# A nanobody against ribosomal protein bS6

The nanobody covers a face of bacterial small ribosomal subunit protein bS6 formed by beta strands and an adjoining loop. This surface mixes aliphatic and aromatic side chains with polar and charged ones. All structures and binding outcomes described here come from computation, not from measurement.

Target sequence: MRYYETIFIVHPNLNEEECKEVVRKFGGLLERYKGALVKVEEWGNQRLAYQVKKSDRGHFVLMGFCADPGLVPEFERDLKLDDRVLKFQTVKVSDHADPNEMIQKQNEGKKQEVSEAPAALPSEVPAEQPAEEVKADVRQE

Starting nanobody: QVQLQESGGGLVQPGGSLRLSCAASGTLASILLIGWYRQAPGKERELVASILSDGFAAYAESVEGRFTISRDNVKNTLYLQMNSLKPEDTAMYYCRDMSRNSWGQGTQVTVSS

Predicted starting complex, target first:
Amino acid sequence: MRYYETIFIVHPNLNEEECKEVVRKFGGLLERYKGALVKVEEWGNQRLAYQVKKSDRGHFVLMGFCADPGLVPEFERDLKLDDRVLKFQTVKVSDHADPNEMIQKQNEGKKQEVSEAPAALPSEVPAEQPAEEVKADVRQE
Amino acid sequence: QVQLQESGGGLVQPGGSLRLSCAASGTLASILLIGWYRQAPGKERELVASILSDGFAAYAESVEGRFTISRDNVKNTLYLQMNSLKPEDTAMYYCRDMSRNSWGQGTQVTVSS
């Protein structure tokens, strides 16, 4: 398998639940197409340099996944057909990747989650807390 | 591993301009999303601008209209054109391969009258 990364930009008008549904849809499609989802990162709303489908903002989502090359055209076709997706782009990161090693490496370097089959949400309230006080800028000088 | 090296920082007066460069030792075109961050003393790093491999860019609101990010995949170089600089733009500027969490060493920008 090869390792790919796809970024897609979700319409900013979607609320948090609707955005999670988009993420869930495309994660499920990767698995249906026999790919292996390695990571999902949400990079939040950003101001676009120019409008895309009449939007000047979008919510950025990164998916890293292992797949055979034939998956990528099908995945991108589904992204293109979804009106909630403003834009997407895929790059091949590695010609050779083991899904189990990539997933294991990602989990060791990241959060400890309880991603068990049933999304029993309020499961772990570890001390995670809000490391994302992303105050990107200051409005004073 | 891809290594990133920033340059082009310096001292500039308010209203002035600077152009930052970030040289990549590997193939820039294979980096899906790369961007510029800045960190002022005692503050957290903040995203300033990012650009996709196809040239599509996004900006923080604080710099919109003043900064322009660009990439040259042939020269493997990322640029940040900074115009109308303000004292609050004073910071260490880093380029980052956002997918792999790879950072450059930083270049200092100081805006003071």
């Amino acid at each position: 398998m090869r390792y790919y990364e796809t970024i897609f930009i979700v319409h900013p008008n979607l609320n948090e639940e609707e955005c999670k549904e988009v993420v869930r849809k495309f994660g499920g499609l990767l698995e249906r197409y026999k790919g292996a989802l390695v990571k999902v990162e949400e990079w939040g709303n950003q101001r676009l340099a120019y409008q895309v489908k009449k939007s000047d903002r979008g919510h950025f989502v990164l998916m890293g996944f292992c797949a055979d090359p034939g998956l990528v055209p099908e995945f991108e076709r589904d992204l293109k057909l979804d009106d909630r997706v403003l834009k997407f782009q895929t790059v091949k990161v590695s010609d050779h990747a083991d899904p189990n090693e990539m997933i294991q490496k990602q989990n060791e370097g990241k959060k400890q989650e309880v991603s068990e089959a049933p999304a029993a949400l309020p499961s772990e309230v570890p001390a995670e807390q809000p490391a994302e006080e992303v105050k990107a800028d200051v409005r004073q000088e | 591993q891809v290594q990133l090296q920033e340059s082009g920082g310096g001292l500039v007066q308010p209203g002035g301009s600077l152009r930052l460069s970030c040289a990549a030792s590997g193939t820039l075109a294979s980096i899906l999303l790369i961007g510029w961050y800045r960190q002022a003393p005692g503050k957290e790093r903040e995203l300033v601008a990012s650009i996709l491999s196809d040239g599509f860019a996004a900006y923080a609101e604080s710099v919109e209209g003043r900064f322009t990010i660009s990439r040259d995949n042939v020269k493997n170089t990322l640029y940040l054109q900074m115009n109308s600089l303000k004292p609050e733009d004073t910071a260490m500027y880093y380029c980052r391969d956002m997918s792999r969490n790879s950072w450059g060493q930083g270049t200092q920008v100081t805006v003071s009258s």

Residues are numbered sequentially along each chain, not by an antibody scheme, and CDR1, CDR2 and CDR3 are the nanobody's binding loops. Each design makes one change to the parent, meaning the best design so far.

## The strand surface and its flanks

Problem: What does tyrosine in place of Leu32, in CDR1, do to binding?

Solution: It is predicted to weaken binding. Leu32 rests against the target's Glu5, Thr6, Ile7, Gln89 and Val91, whereas the tyrosine design has no reliable docked arrangement. A large, rigid ring probably fits this spot poorly. Leucine stays.

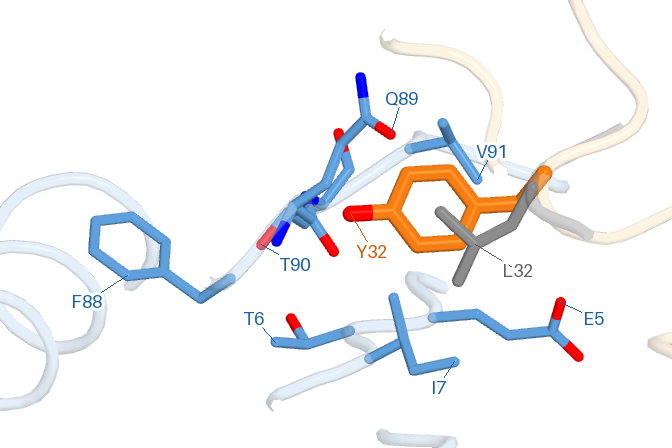
Tyrosine (orange) in place of Leu32 (gray), overlaid on the parent's pose, with target residues including Glu5, Ile7, Gln89 and Val91 in blue. Each close-up shows one of several predicted models, with close polar atoms joined by dashes; a bond that most other predictions lack is treated as absent in the text.

Problem: How does a design with leucine in place of Ala58, in CDR2, compare?

Solution: It is expected to be a weaker binder. Alanine's methyl group sits against the target's Gln46 and Phe60. With leucine the complex cannot be modelled confidently, which suggests little spare room, and the change is dropped.

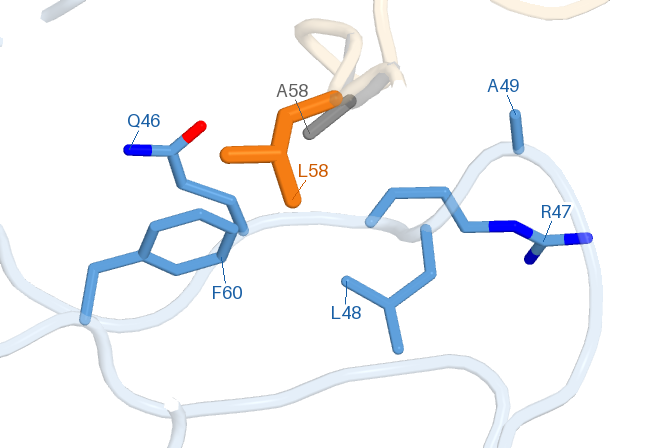
Leucine in place of Ala58, overlaid on the parent's pose near target Gln46, Leu48 and Phe60.

Problem: What follows from isoleucine in place of Ser99, in CDR3?

Solution: The modelled interaction gets weaker. Ser99 hydrogen-bonds to the target's Glu5 and has a backbone hydrogen bond with its Lys39. Isoleucine yields no dependable pose, perhaps because its branched bulk is hard to accommodate. The parent is unchanged.

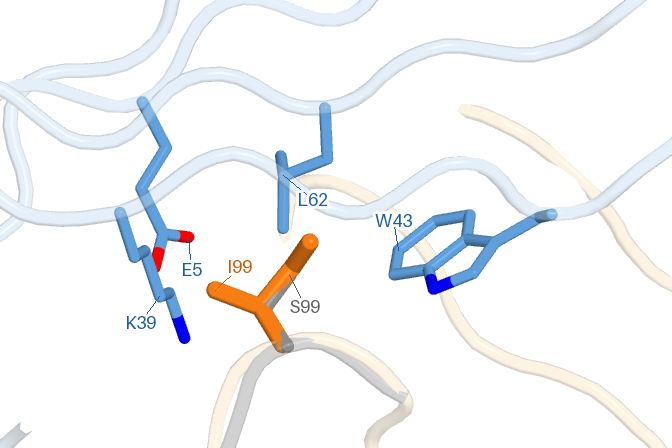
Isoleucine in place of Ser99, overlaid on the parent's pose near target Glu5, Lys39, Trp43 and Leu62.

## CDR2 and the interface rim

Problem: What is the effect of leucine in place of Phe56, in CDR2?

Solution: Predicted affinity is about the same. Phe56 lies among the target's Ile9, Leu48, Tyr50, Val52 and Lys87. In a shifted pose, leucine loses Ile9 and Val52 but keeps the rest, so a sizeable aliphatic group seems an adequate stand-in for the ring. The parent keeps phenylalanine.

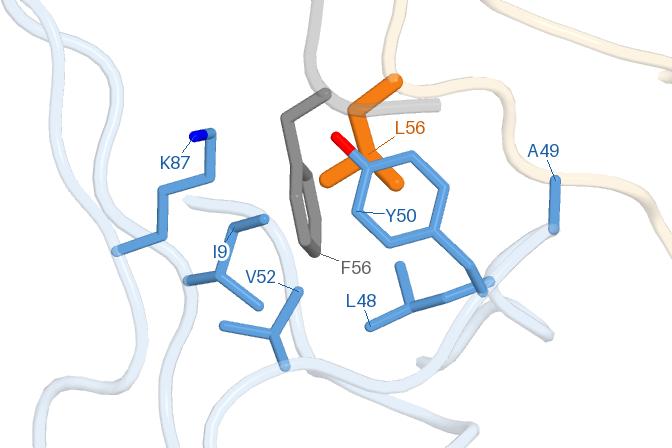
Leucine in place of Phe56, with target Ile9, Leu48, Tyr50, Val52 and Lys87.

Problem: What happens with isoleucine in place of Leu52, also in CDR2?

Solution: This design is predicted to bind far more tightly. Leucine touches the target's Ile7 and Lys87, while isoleucine touches Ile7 and Phe60. The nanobody also shifts, bringing its Leu33 against target Ile7. Since the two side chains are isomers, the gain probably comes from shape, with branching nearer the backbone suiting this nonpolar patch. This design becomes the parent.

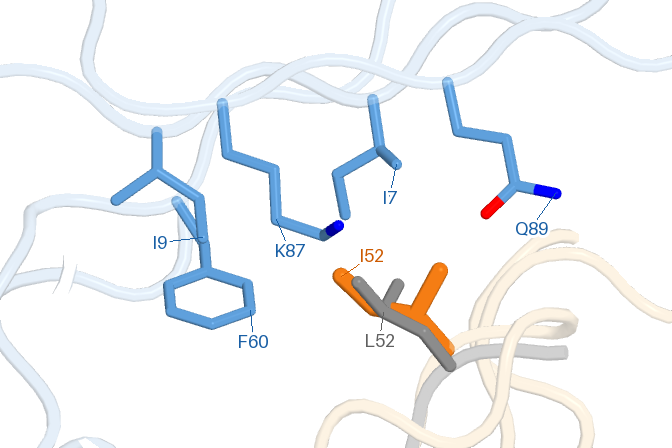
Isoleucine in place of Leu52, with both binders superimposed near target Ile7, Phe60 and Lys87.

Problem: How does alanine in place of Tyr59, in CDR2, affect the complex?

Solution: It is expected to reduce affinity. Both residues form a backbone-to-backbone hydrogen bond with the target's Arg47. The pose moves, but the contacts do not explain the loss. Tyrosine is retained.

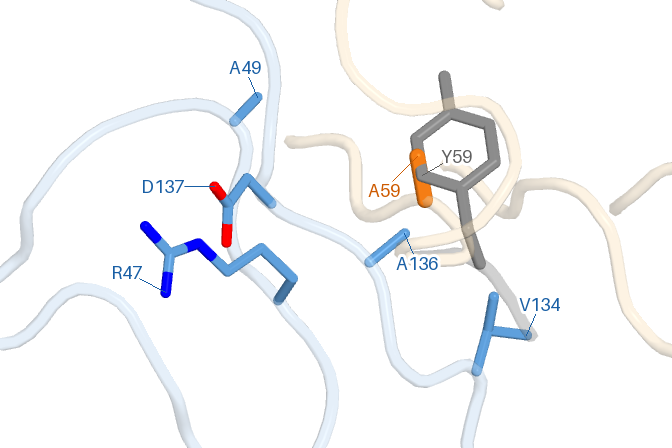
Alanine in place of Tyr59, with target Arg47 and Ala49.

Problem: What does arginine in place of Ser30, in CDR1, do?

Solution: The modelled interaction is essentially unchanged. Serine has no consistent contact with the target, and arginine, in an altered pose, only grazes its Val91 and Val93. The position appears peripheral, and the change is not kept.

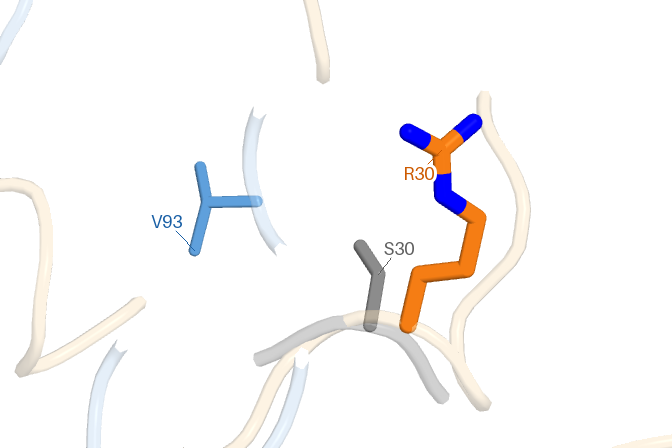
Arginine in place of Ser30, with target Val93.

Problem: And arginine in place of Ser99, in CDR3?

Solution: This change is predicted to weaken binding greatly. In the current parent, Ser99 has a backbone hydrogen bond with the target's Lys39, while the arginine design finds no trustworthy pose. A long, positive side chain may crowd the site or be repelled by that lysine. The parent stands.

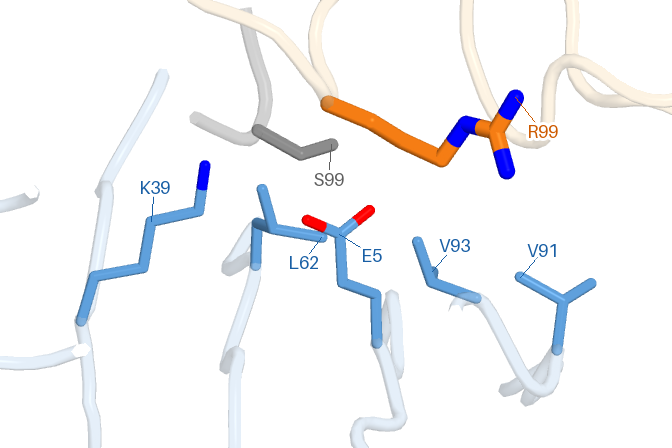
Arginine in place of Ser99, with target Glu5, Lys39 and Leu62.

## The nonpolar patches under CDR2 and CDR1

Problem: How does the nanobody fare with asparagine in place of Phe56?

Solution: It is expected to be a much weaker binder. Phenylalanine's contacts with target Ile9, Leu48, Tyr50, Val52 and Lys87 give way to an uncertain pose. Burying a polar amide among these mostly nonpolar neighbours is probably costly, and the change is discarded.

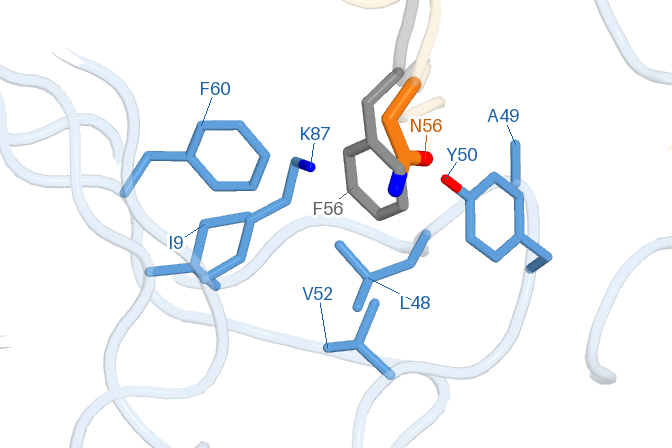
Asparagine in place of Phe56, overlaid on the parent's pose near target Ile9, Leu48, Tyr50 and Val52.

Problem: What about alanine in place of Phe56?

Solution: This design is predicted to bind far more weakly. It cannot be placed on the target with confidence, and a methyl group presumably leaves much of the ring's site empty. Taken with leucine and asparagine, this suggests that the position needs nonpolar bulk. Phe56 remains.

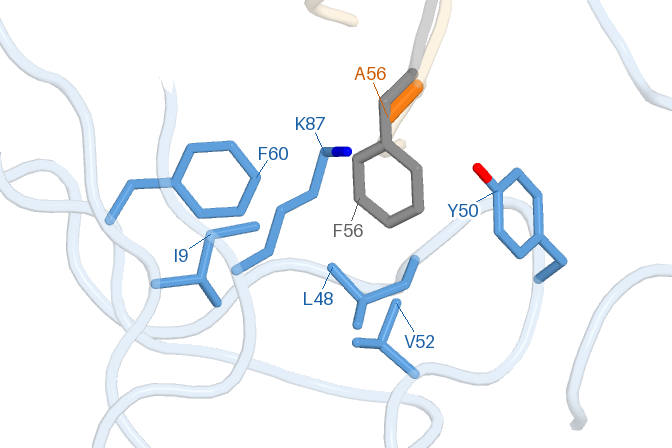
Alanine in place of Phe56, overlaid on the parent's pose near target Leu48, Tyr50, Val52 and Lys87.

Problem: What comes of aspartate in place of Ala58, in CDR2?

Solution: The modelled interaction gets much weaker. In this parent, Ala58 is tucked against the target's Gln46, Leu48 and Phe60, whereas aspartate gives no well-defined complex. Like leucine it adds bulk, and it probably also forces a charge away from water. Alanine stays.

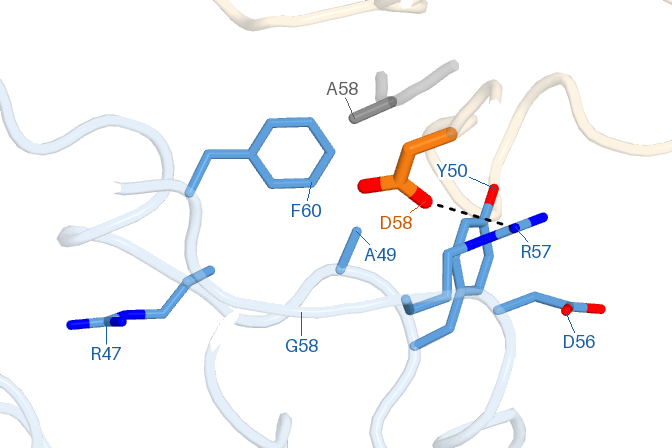
Aspartate in place of Ala58, with target Arg47, Ala49, Arg57 and Phe60.

Problem: How does phenylalanine in place of Leu32, in CDR1, compare with the parent?

Solution: It is expected to reduce affinity sharply. Phenylalanine keeps leucine's contacts with target Glu5, Thr6, Ile7, Gln89 and Val91 and adds Leu62. The pose shifts, and the nanobody's Ser99 gains a hydrogen bond to Glu5. These added contacts do not account for the loss, though the tyrosine result also suggests that an aromatic ring sits awkwardly here. Leu32 is kept.

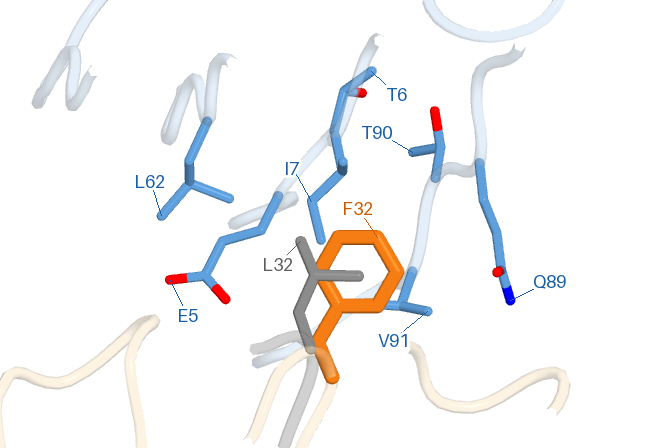
Phenylalanine in place of Leu32, with target Glu5, Ile7, Leu62, Gln89 and Val91.

## Where CDR2 and CDR3 meet the strands

Problem: What is the effect of isoleucine in place of Ser53, in CDR2?

Solution: It is predicted to strengthen binding. Serine hydrogen-bonds to the target's Gln89, while isoleucine, with the pose adjusted, lies against both Gln89 and Val91. Covering nonpolar surface seems to be worth more here than a hydrogen bond that water could also supply. This design, carrying Ile52 and Ile53, becomes the parent.

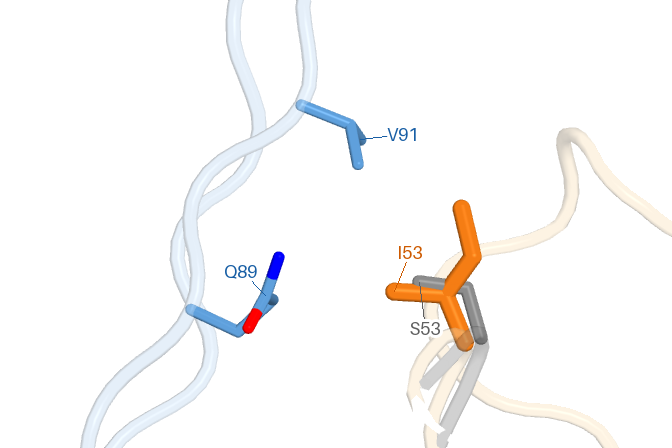
Isoleucine in place of Ser53, with both binders superimposed near target Gln89 and Val91.

Problem: What happens with proline in place of Ser99, in CDR3?

Solution: The change is expected to enhance affinity. Proline gives up serine's hydrogen bond to target Glu5, keeps the backbone hydrogen bond with Lys39, and settles against Trp43 and Leu62. As the pose shifts, the nanobody's Leu32 leaves target Thr6, and its Tyr37 and Leu47 lose, respectively, a hydrogen bond and a contact with target Trp43. Proline's compact ring may fit where isoleucine and arginine do not, and may also stiffen the loop. This design is the new parent.

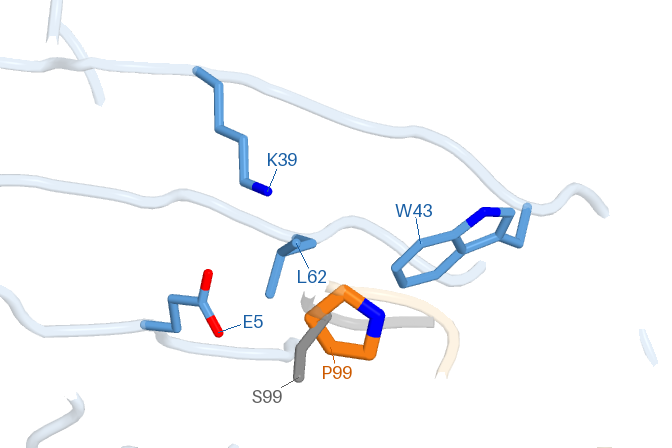
Proline in place of Ser99, with target Glu5, Lys39, Trp43 and Leu62.

Problem: On this parent, what does aspartate in place of Ala58 do?

Solution: It is again predicted to weaken binding greatly. Alanine still nestles against the target's Gln46, Leu48 and Phe60, and aspartate again leaves the pose unresolved. The changes elsewhere apparently make this site no more open to a larger, charged group, so Ala58 stays.

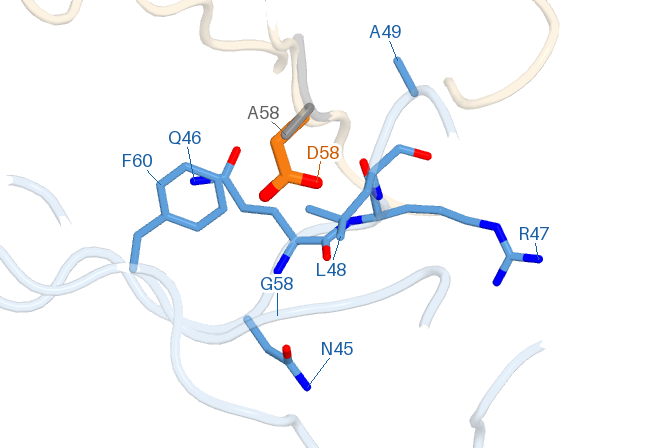
Aspartate in place of Ala58, overlaid on the parent's pose near target Gln46, Leu48 and Phe60.

## The whole interface

The best design has isoleucine in place of Leu52, isoleucine in place of Ser53 and proline in place of Ser99. It has a confidently modelled interface and is expected to be a much stronger binder than the starting nanobody.

Final sequence: QVQLQESGGGLVQPGGSLRLSCAASGTLASILLIGWYRQAPGKERELVASIIIDGFAAYAESVEGRFTISRDNVKNTLYLQMNSLKPEDTAMYYCRDMPRNSWGQGTQVTVSS

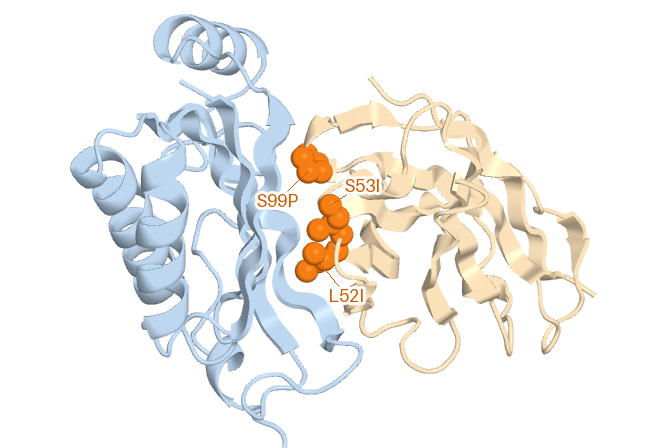
The final complex, with the target in pale blue, the nanobody in pale orange and the changed side chains as orange spheres.

The predictions favor a binder that covers the target's strands with nonpolar side chains of the right shape, mainly from CDR2. Isoleucine suits position 52, against target Ile7 and Phe60, and position 53, against Gln89 and Val91. Position 56 calls for a bulky hydrophobe such as phenylalanine or leucine, position 58 for a small residue like alanine, and position 59 for tyrosine over alanine. In the other loops, leucine is favored at 32 and proline at 99, beside target Trp43 and Leu62.

Polar contacts surround this core in the model, although their individual value is untested. The nanobody's Ala57 and Tyr59 pair through the backbone with target Ala49 and Arg47. Salt bridges join its Asp54 to target Lys87, its Glu61 and Glu64 to target Arg47, and its Arg100 to target Glu5.

The predictions disfavor aromatic rings at binder position 32, small or polar residues at 56, added bulk or negative charge at 58, and isoleucine or arginine at 99.